# Mutating an antibody Fv against 4-hydroxybenzoyl-CoA thioesterase

The target was 4-hydroxybenzoyl-CoA thioesterase from Myxococcota.

Target sequence (residues cited without a prefix): MVSLDRPIKFEDVDAANIVFFARFLNYAHEAMERFFAPLDGGYAGLILERRIGLPAVRVEADYAAPVRYGQALRIETSVVRIGRRSATLRYRMHRAHDGVLSAELRHTVVTTDLVQLVSVPMPEDVRALLGAHLELEQAPSSAGQPA

Starting Fv (heavy chain H: and light chain L:, each numbered sequentially): VH: EVQLVESGGGLIQPGGSLRLSCVVSGFTFNSAFLSWIRQAPGKGLEWVSVILGGGQTFYADSVKGRFTISRDSSQNTLYLQMNSLRAEDTAVYYCARLLGRRKAWGQGTLVTVSS VL: DIQMTQSPSPLSASVGDRVTITCQASQDIDKYLNWYQQKPGKAPKLLIHDATTLQAGVPSRFSGSGSGTDFTFTISSLQPEDIATYYCQQSSLFPLTFGGGTKVEIK

The predicted pose of the binder on its target:
């Protein structure tokens, strides 16, 4: 599981001083970039050098408690499923000051060749990193699981 | 350009301890998956341990509880702490980068466990 | 853990022969398989990654094929310098396990 501490910015909140729901998607993407930092060249190297993208094909969000300017989220990223060309990441976002769950997102991505814009088999280092953070209630990931 | 250099091997009695070191260069140390692989004389390659970029570790069943993989990012050094050594731990120990585009192996360091 | 079974071991062949080594995984590993060559006293040398992709600088007489659970490594025409032990290694799931090796010898 990979964690990110994210302070709430003034631009994130609405007139009621509550984080606008769409901002949680930005937080999830920031957490995903942190998650892939162990790759050679990090997330940026995957995109810019290797030309392999992780476009989203599905995002599910459950909002449980508001978070406000002056507060922070602790975002914990884990992996729910690994397919041949896809994976689903989970982001649990707790308020740092009281530990209350603010939001949970599930994010399904497809490994995509950015030159040809077609899905590709997941690179071995990407798959290994995802497998290392697969949630414990599931069997360890193995080759050949459906995409 | 990627280089891995092992050291710390030697002769030790059963029950003893040794710490192996592997100095790495040519890539970002904290973003690497680094492994120890061993090869007993005349035998095949056996994966021993790995440390991931986030610090998570995995071990072969044959060494669990006796060996500890770690790293020091300030010195670009991977370690293998080997305790309660047995004769069957006698092998050349390689550090290696087994994942990604720039895979690499060190030259190995010999550990001999005998009375 | 994923068990990797190599055959044959050992293997004797003549210079010029086609040499074939097989590797079987205990579960589906897609294309996440590497082939290494090791000469005595040396560290393993990567020849093939992702089951079929030849490393730069490796002679074209070496090739790999297969996916899923069954993989094949081929030397199209054995040369004297190809005397070595060959290992398959899966990179799908930790621990990253190796086959038992195939020692290739000249008759």
């Amino acid at each position: 599981m990979v964690s990110l501490d994210r302070p709430i910015k003034f631009e994130d909140v609405d007139a009621a001083n509550i984080v606008f729901f769409a901002r949680f998607l930005n937080y999830a993407h920031e957490a995903m970039e942190r998650f892939f930092a162990p790759l050679d060249g990090g997330y940026a190297g995957l995109i810019l050098e290797r030309r392999i993208g992780l476009p989203a094909v599905r995002v599910e969000a459950d909002y449980a408690a508001p978070v406000r300017y002056g507060q922070a989220l602790r975002i914990e990223t884990s992996v729910v499923r690994i397919g041949r060309r896809s994976a689903t990441l989970r982001y649990r976002m707790h308020r740092a000051h009281d530990g209350v769950l603010s939001a949970e997102l599930r994010h399904t991505v497809v490994t995509t060749d950015l030159v040809q814009l077609v899905s590709v088999p997941m690179p071995e280092d990407v798959r290994a990193l995802l497998g290392a953070h697969l949630e414990l209630e599931q069997a360890p990931s193995s080759a050949g699981q459906p995409a | 350009e990627v280089q891995l250099v092992e050291s710390g091997g030697g002769l030790i009695q059963p029950g003893g301890s040794l710490r192996l070191s592997c100095v790495v260069s040519g890539f970002t140390f904290n973003s690497a998956f680094l492994s120890w692989i061993r090869q007993a004389p005349g035998k095949g390659l056996e994966w021993v341990s790995v440390i991931l970029g986030g610090g998570q570790t995995f071990y072969a069943d044959s060494v669990k509880g006796r060996f500890t993989i770690s790293r020091d990012s300030s010195q670009n050094t991977l370690y293998l702490q080997m305790n309660s050594l047995r004769a069957e731990d006698t092998a050349v120990y390689y550090c290696a980068r087994l994942l990604g585009r720039r895979k690499a192996w060190g030259q190995g360091t010999l550990v001999t466990v005998s009375s | 853990d994923i068990q990797m079974t190599q055959s044959p071991s050992p293997l004797s062949a003549s210079v010029g022969d086609r040499v074939t080594i097989t590797c079987q995984a205990s579960q589906d590993i897609d294309k996440y398989l590497n082939w290494y060559q090791q000469k005595p006293g040396k560290a393993p040398k990567l020849l093939i990654h992702d089951a079929t992709t030849l490393q730069a600088g490796v002679p074209s007489r070496f090739s790999g094929s297969g996916s899923g659970t069954d993989f094949t490594f081929t030397i199209s025409s054995l040369q004297p310098e190809d005397i070595a032990t060959y290992y398959c290694q899966q990179s799908s799931l930790f621990p990253l396990t190796f086959g038992g090796g195939t020692k290739v010898e000249i008759k």

Every structure and binding outcome described here was predicted by computation, not measured.

## 1. H:F33W

The H:F33W variant was predicted to bind more tightly than the starting Fv and became the working design. In CDR-H1, phenylalanine had rested against target D125 and L129. Tryptophan kept both contacts, reached P38 and L39, and hydrogen-bonded to the P38 backbone. Its larger ring and NH donor probably let it span the target's helix and loop.

The pose also shifted. H:L52 moved from A132 to P38, H:G53 gained a backbone hydrogen bond with P38, and H:S31 left P38 to hydrogen-bond with D40, while H:R97 stopped packing against D40.

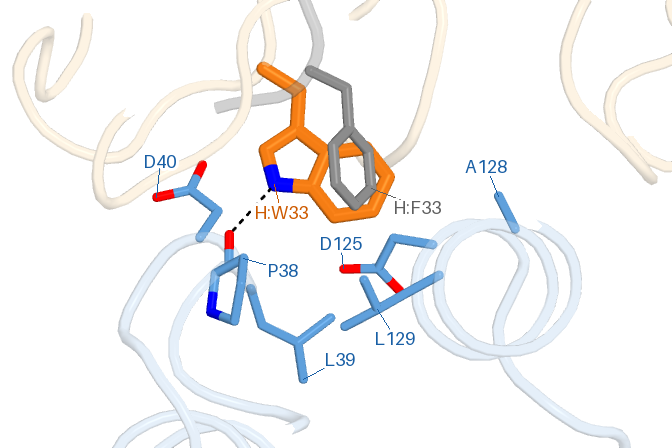
H:F33W near P38, L39, D125 and L129, with the old side chain gray, the new one orange and target residues blue. Each close-up shows one of several predicted models, with close polar atoms joined by dashes; only those that persist from model to model count as bonds in the text.

## 2. L:S92D

Modelling placed L:S92D far below the working design. This CDR-L3 serine had hydrogen-bonded to target R127. Aspartate might have formed a salt bridge there, but it only grazed the arginine. The likely cost was trading a hydrogen bond for a poorly paired charge.

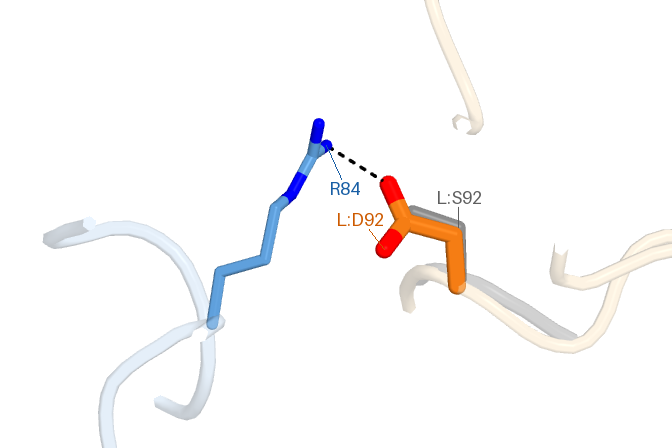
L:S92D with target R84, the old binder overlaid on the new pose.

## 3. H:G53S

When the binder carried H:G53S, its predicted affinity fell. Serine preserved the backbone hydrogen bond between this CDR-H2 position and target P38, and added packing against the proline. The contacts therefore did not explain the decline, though the loop may favor a backbone shape that glycine adopts more easily.

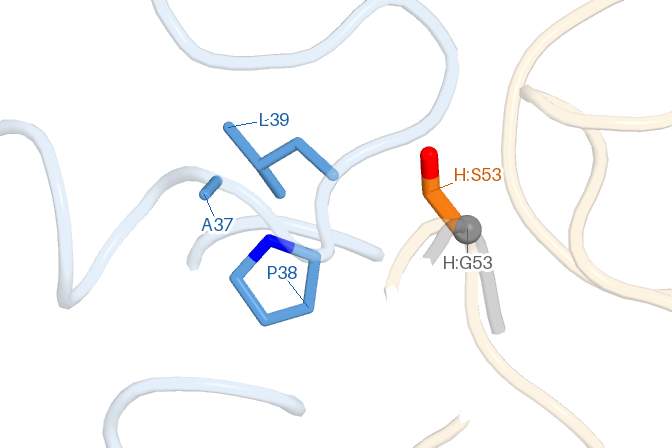
H:G53S beside target A37, P38 and L39.

## 4. H:L52F

With H:L52F in place, the modelled binder underperformed the working design. Leucine in CDR-H2 had lain against target P38, whereas phenylalanine met A132 instead. New contacts elsewhere, including H:L99 with A128 and a salt bridge from H:R101 to D40, did not compensate. The smaller aliphatic side chain seemed to fit better beside P38.

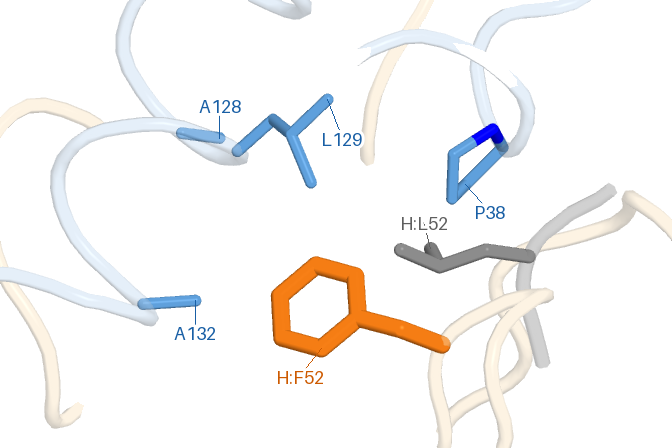
H:L52F with target P38, A128, L129 and A132.

## 5. H:A32M

The predictions marked H:A32M as affinity-lowering. Alanine and methionine both made only glancing contact with target D40, so the contacts offered no explanation. The longer side chain may have been harder to accommodate within CDR-H1.

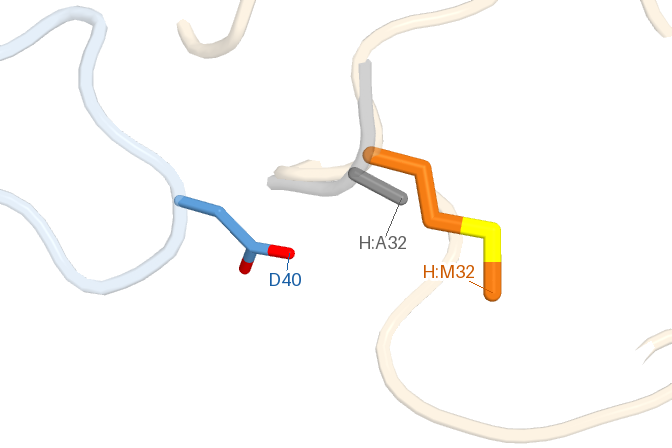
H:A32M near target D40.

## 6. H:G53V

The H:G53V variant was expected to bind less tightly than the working design. Like serine, valine kept the backbone bond to target P38 and packed against that residue. Nearby, H:S31 exchanged its hydrogen bond to D40 for a backbone bond with G41, and H:W33 picked up contacts with D40. Both a polar and a nonpolar replacement had now fared worse, suggesting that glycine's small size or flexibility mattered.

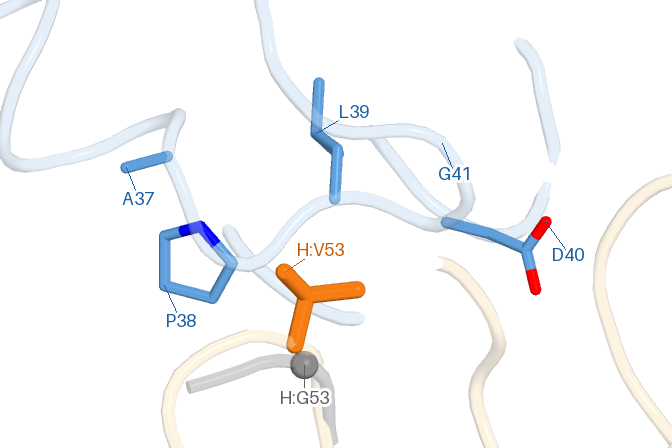
H:G53V alongside target residues A37 to G41.

## 7. L:F94L

Computation ranked L:F94L far below the working design. The CDR-L3 phenylalanine had covered target A128, but leucine found no stable contact. Its neighbor L:L93 also lost G131, although H:W33 gained A128. Alanine and glycine leave a fairly flat helix surface, which a broad ring probably reached better than leucine could.

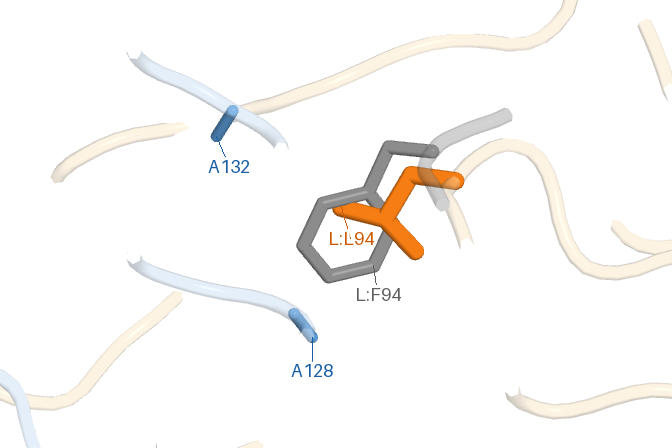
L:F94L with target A128 and A132.

## 8. H:Q56S

Predicted affinity held roughly steady when the binder carried H:Q56S, and the mutation was not kept. Glutamine in CDR-H2 had hydrogen-bonded to target H133, while the shorter serine merely brushed P38. That bond apparently contributed little, perhaps because water could replace it.

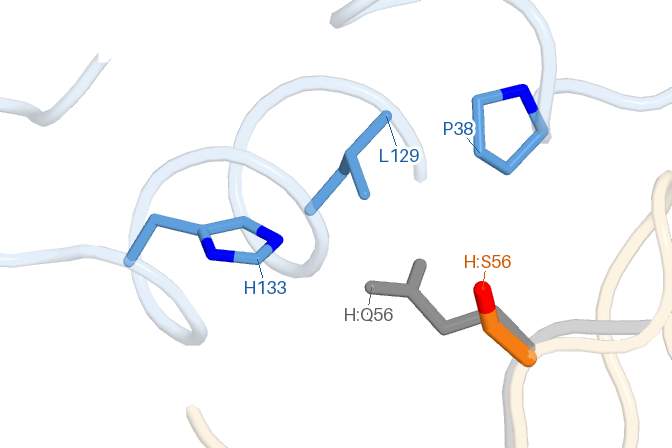
H:Q56S with target P38, L129 and H133.

## 9. L:S92V

With L:S92V in place, the binder was predicted to outbind the working design, and the mutation was carried forward alongside H:F33W. Valine replaced serine's hydrogen bond to target R127 with packing against the same residue. L:F94 moved from A128 to A132, and H:R101 no longer sat close to the like charge of R50.

Arginine has a nonpolar stem as well as a charged tip, which may explain why valine suited this position. Aspartate had also given up the hydrogen bond, but without gaining that packing. Reduced repulsion at R50 may have helped too.

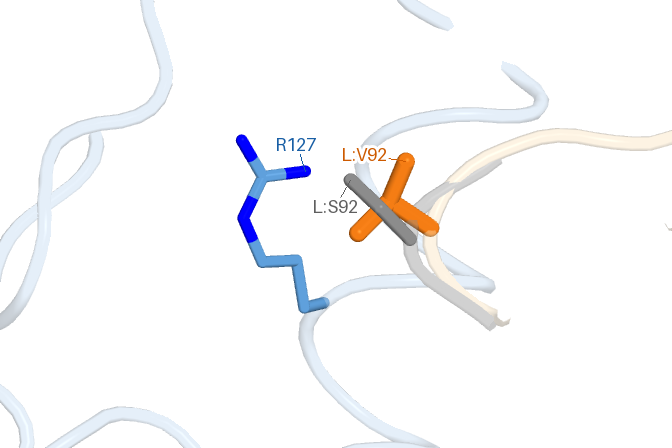
L:S92V beside target R127.

## 10. H:R97Y

Modelling classed H:R97Y as strongly affinity-lowering. The CDR-H3 arginine had formed a salt bridge with target D40, whereas neutral tyrosine made no lasting target contact. Hydrogen bonds from H:S31 to G41 and from H:G100 to E124 also disappeared, L:V92 lost R127, and H:R101 again approached R50. The charge pair probably helped hold the wider interface in position.

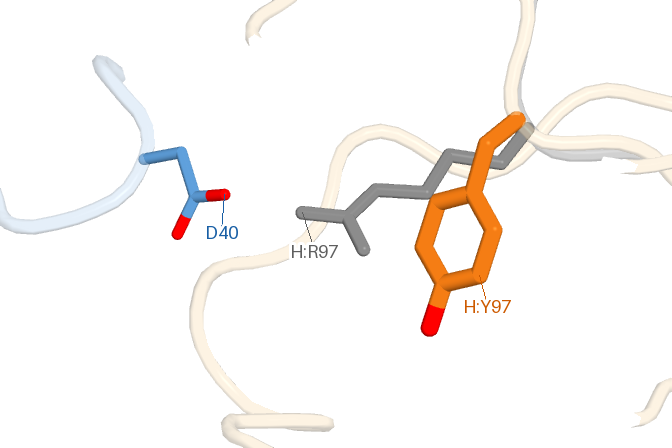
H:R97Y with target D40.

## 11. H:F58Y

The H:F58Y variant was expected to bind about as well as the working design and was not adopted. Either ring at this CDR-H2 position lay against target A132, although L:F94 lost its own contact with that alanine in the variant. The added hydroxyl found no target partner, so the ring seemed to be the useful part.

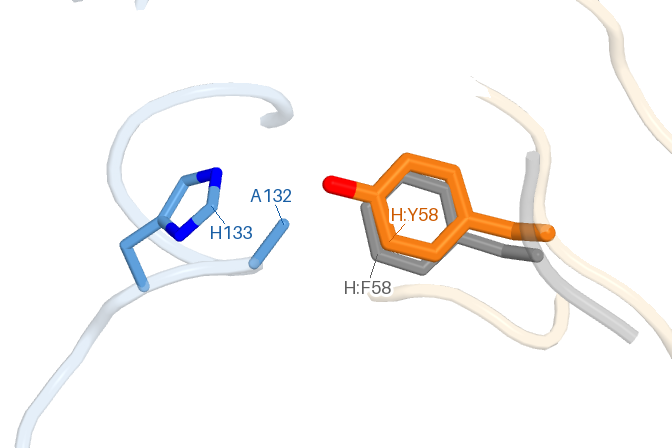
H:F58Y near target A132 and H133.

## 12. H:S31Q

The predictions put H:S31Q below the working design. Serine in CDR-H1 had nestled against target D40 and hydrogen-bonded to both D40 and the G41 backbone. Glutamine reached farther along the chain, touching G41 and bonding to the G42 backbone. Its extra length apparently carried it past the more useful contacts with D40.

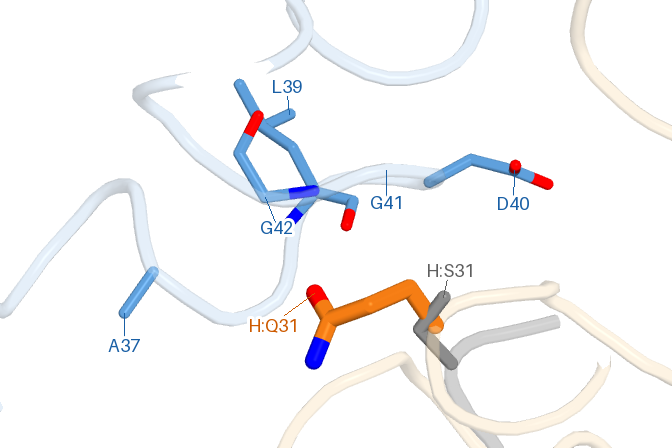
H:S31Q with target D40, G41 and G42.

## 13. H:W33F

When the binder carried the reversion H:W33F, its computed affinity fell sharply. Phenylalanine still touched target P38 and L129, but lost L39, D125 and the hydrogen bond to the P38 backbone. H:L52 and H:G53 also lost their interactions with P38. This supported the idea that tryptophan helped seat CDR-H2 against the target loop.

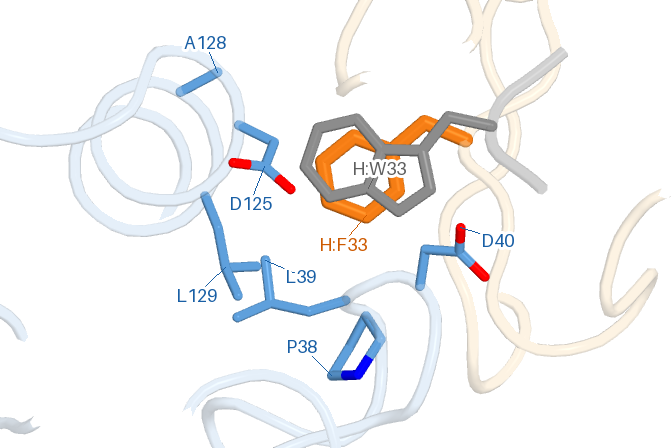
H:W33F among target P38, L39, D125 and L129.

## 14. H:W33S

With H:W33S in place, the modelled binder fell far short of the working design. Serine lost all of tryptophan's contacts and only skimmed target D40. Hydrogen bonds from H:S31 to D40 and G41, and from H:G100 to E124, went as well. Serine can donate a hydrogen bond, but it presumably lacked the reach and surface area needed here.

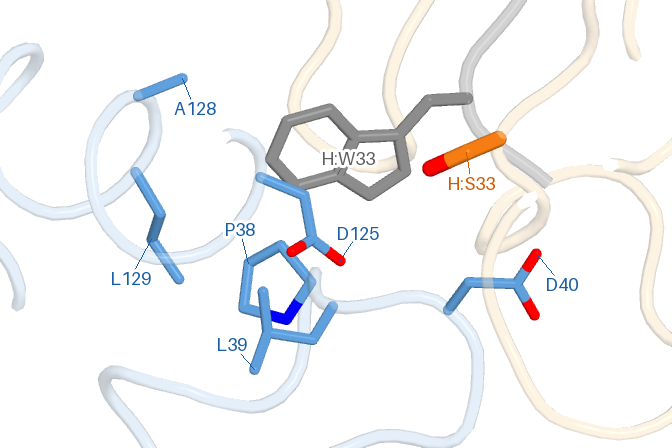
H:W33S among target P38, L39, D40, D125 and L129.

## Final design and target preferences

The best design was H:F33W+L:S92V. It was predicted to bind far better than the starting Fv, and its interface was modelled with confidence.

Final sequence: VH: EVQLVESGGGLIQPGGSLRLSCVVSGFTFNSAWLSWIRQAPGKGLEWVSVILGGGQTFYADSVKGRFTISRDSSQNTLYLQMNSLRAEDTAVYYCARLLGRRKAWGQGTLVTVSS VL: DIQMTQSPSPLSASVGDRVTITCQASQDIDKYLNWYQQKPGKAPKLLIHDATTLQAGVPSRFSGSGSGTDFTFTISSLQPEDIATYYCQQSVLFPLTFGGGTKVEIK

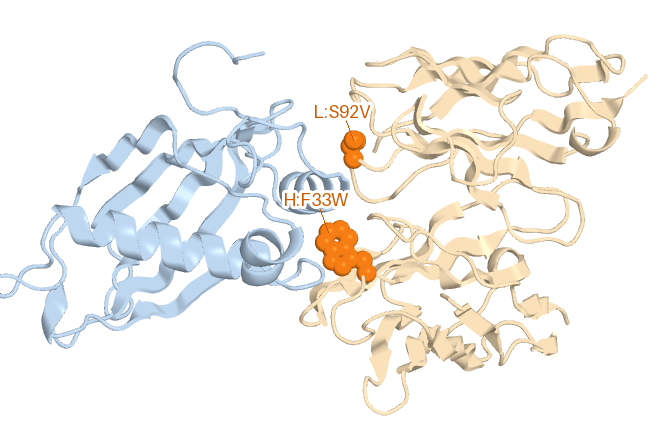
The final complex, with the target pale blue, the binder pale orange and the side chains of H:F33W+L:S92V as orange spheres.

The predictions favored a binder that held both the target's P38–G41 loop and its E124–H133 helical stretch, with tryptophan at H:33 bridging them. Against the loop, they preferred a short hydrogen-bonding serine at H:31, leucine at H:52, glycine at H:53 and a positive arginine at H:97 to pair with D40. Against the helix, they preferred nonpolar valine at L:92 and an aromatic ring at L:94. Glutamine or serine served at H:56, and phenylalanine or tyrosine at H:58.

Target E124 was engaged by H:L99, H:G100, H:K103, L:Y32 and L:S91, and R84 formed a salt bridge with L:D30, but these binder positions were never varied.

The predictions argued against shrinking H:W33, enlarging H:S31, H:A32, H:L52 or H:G53, replacing L:F94 with leucine or H:R97 with tyrosine, and placing aspartate at L:92, even with a target arginine nearby.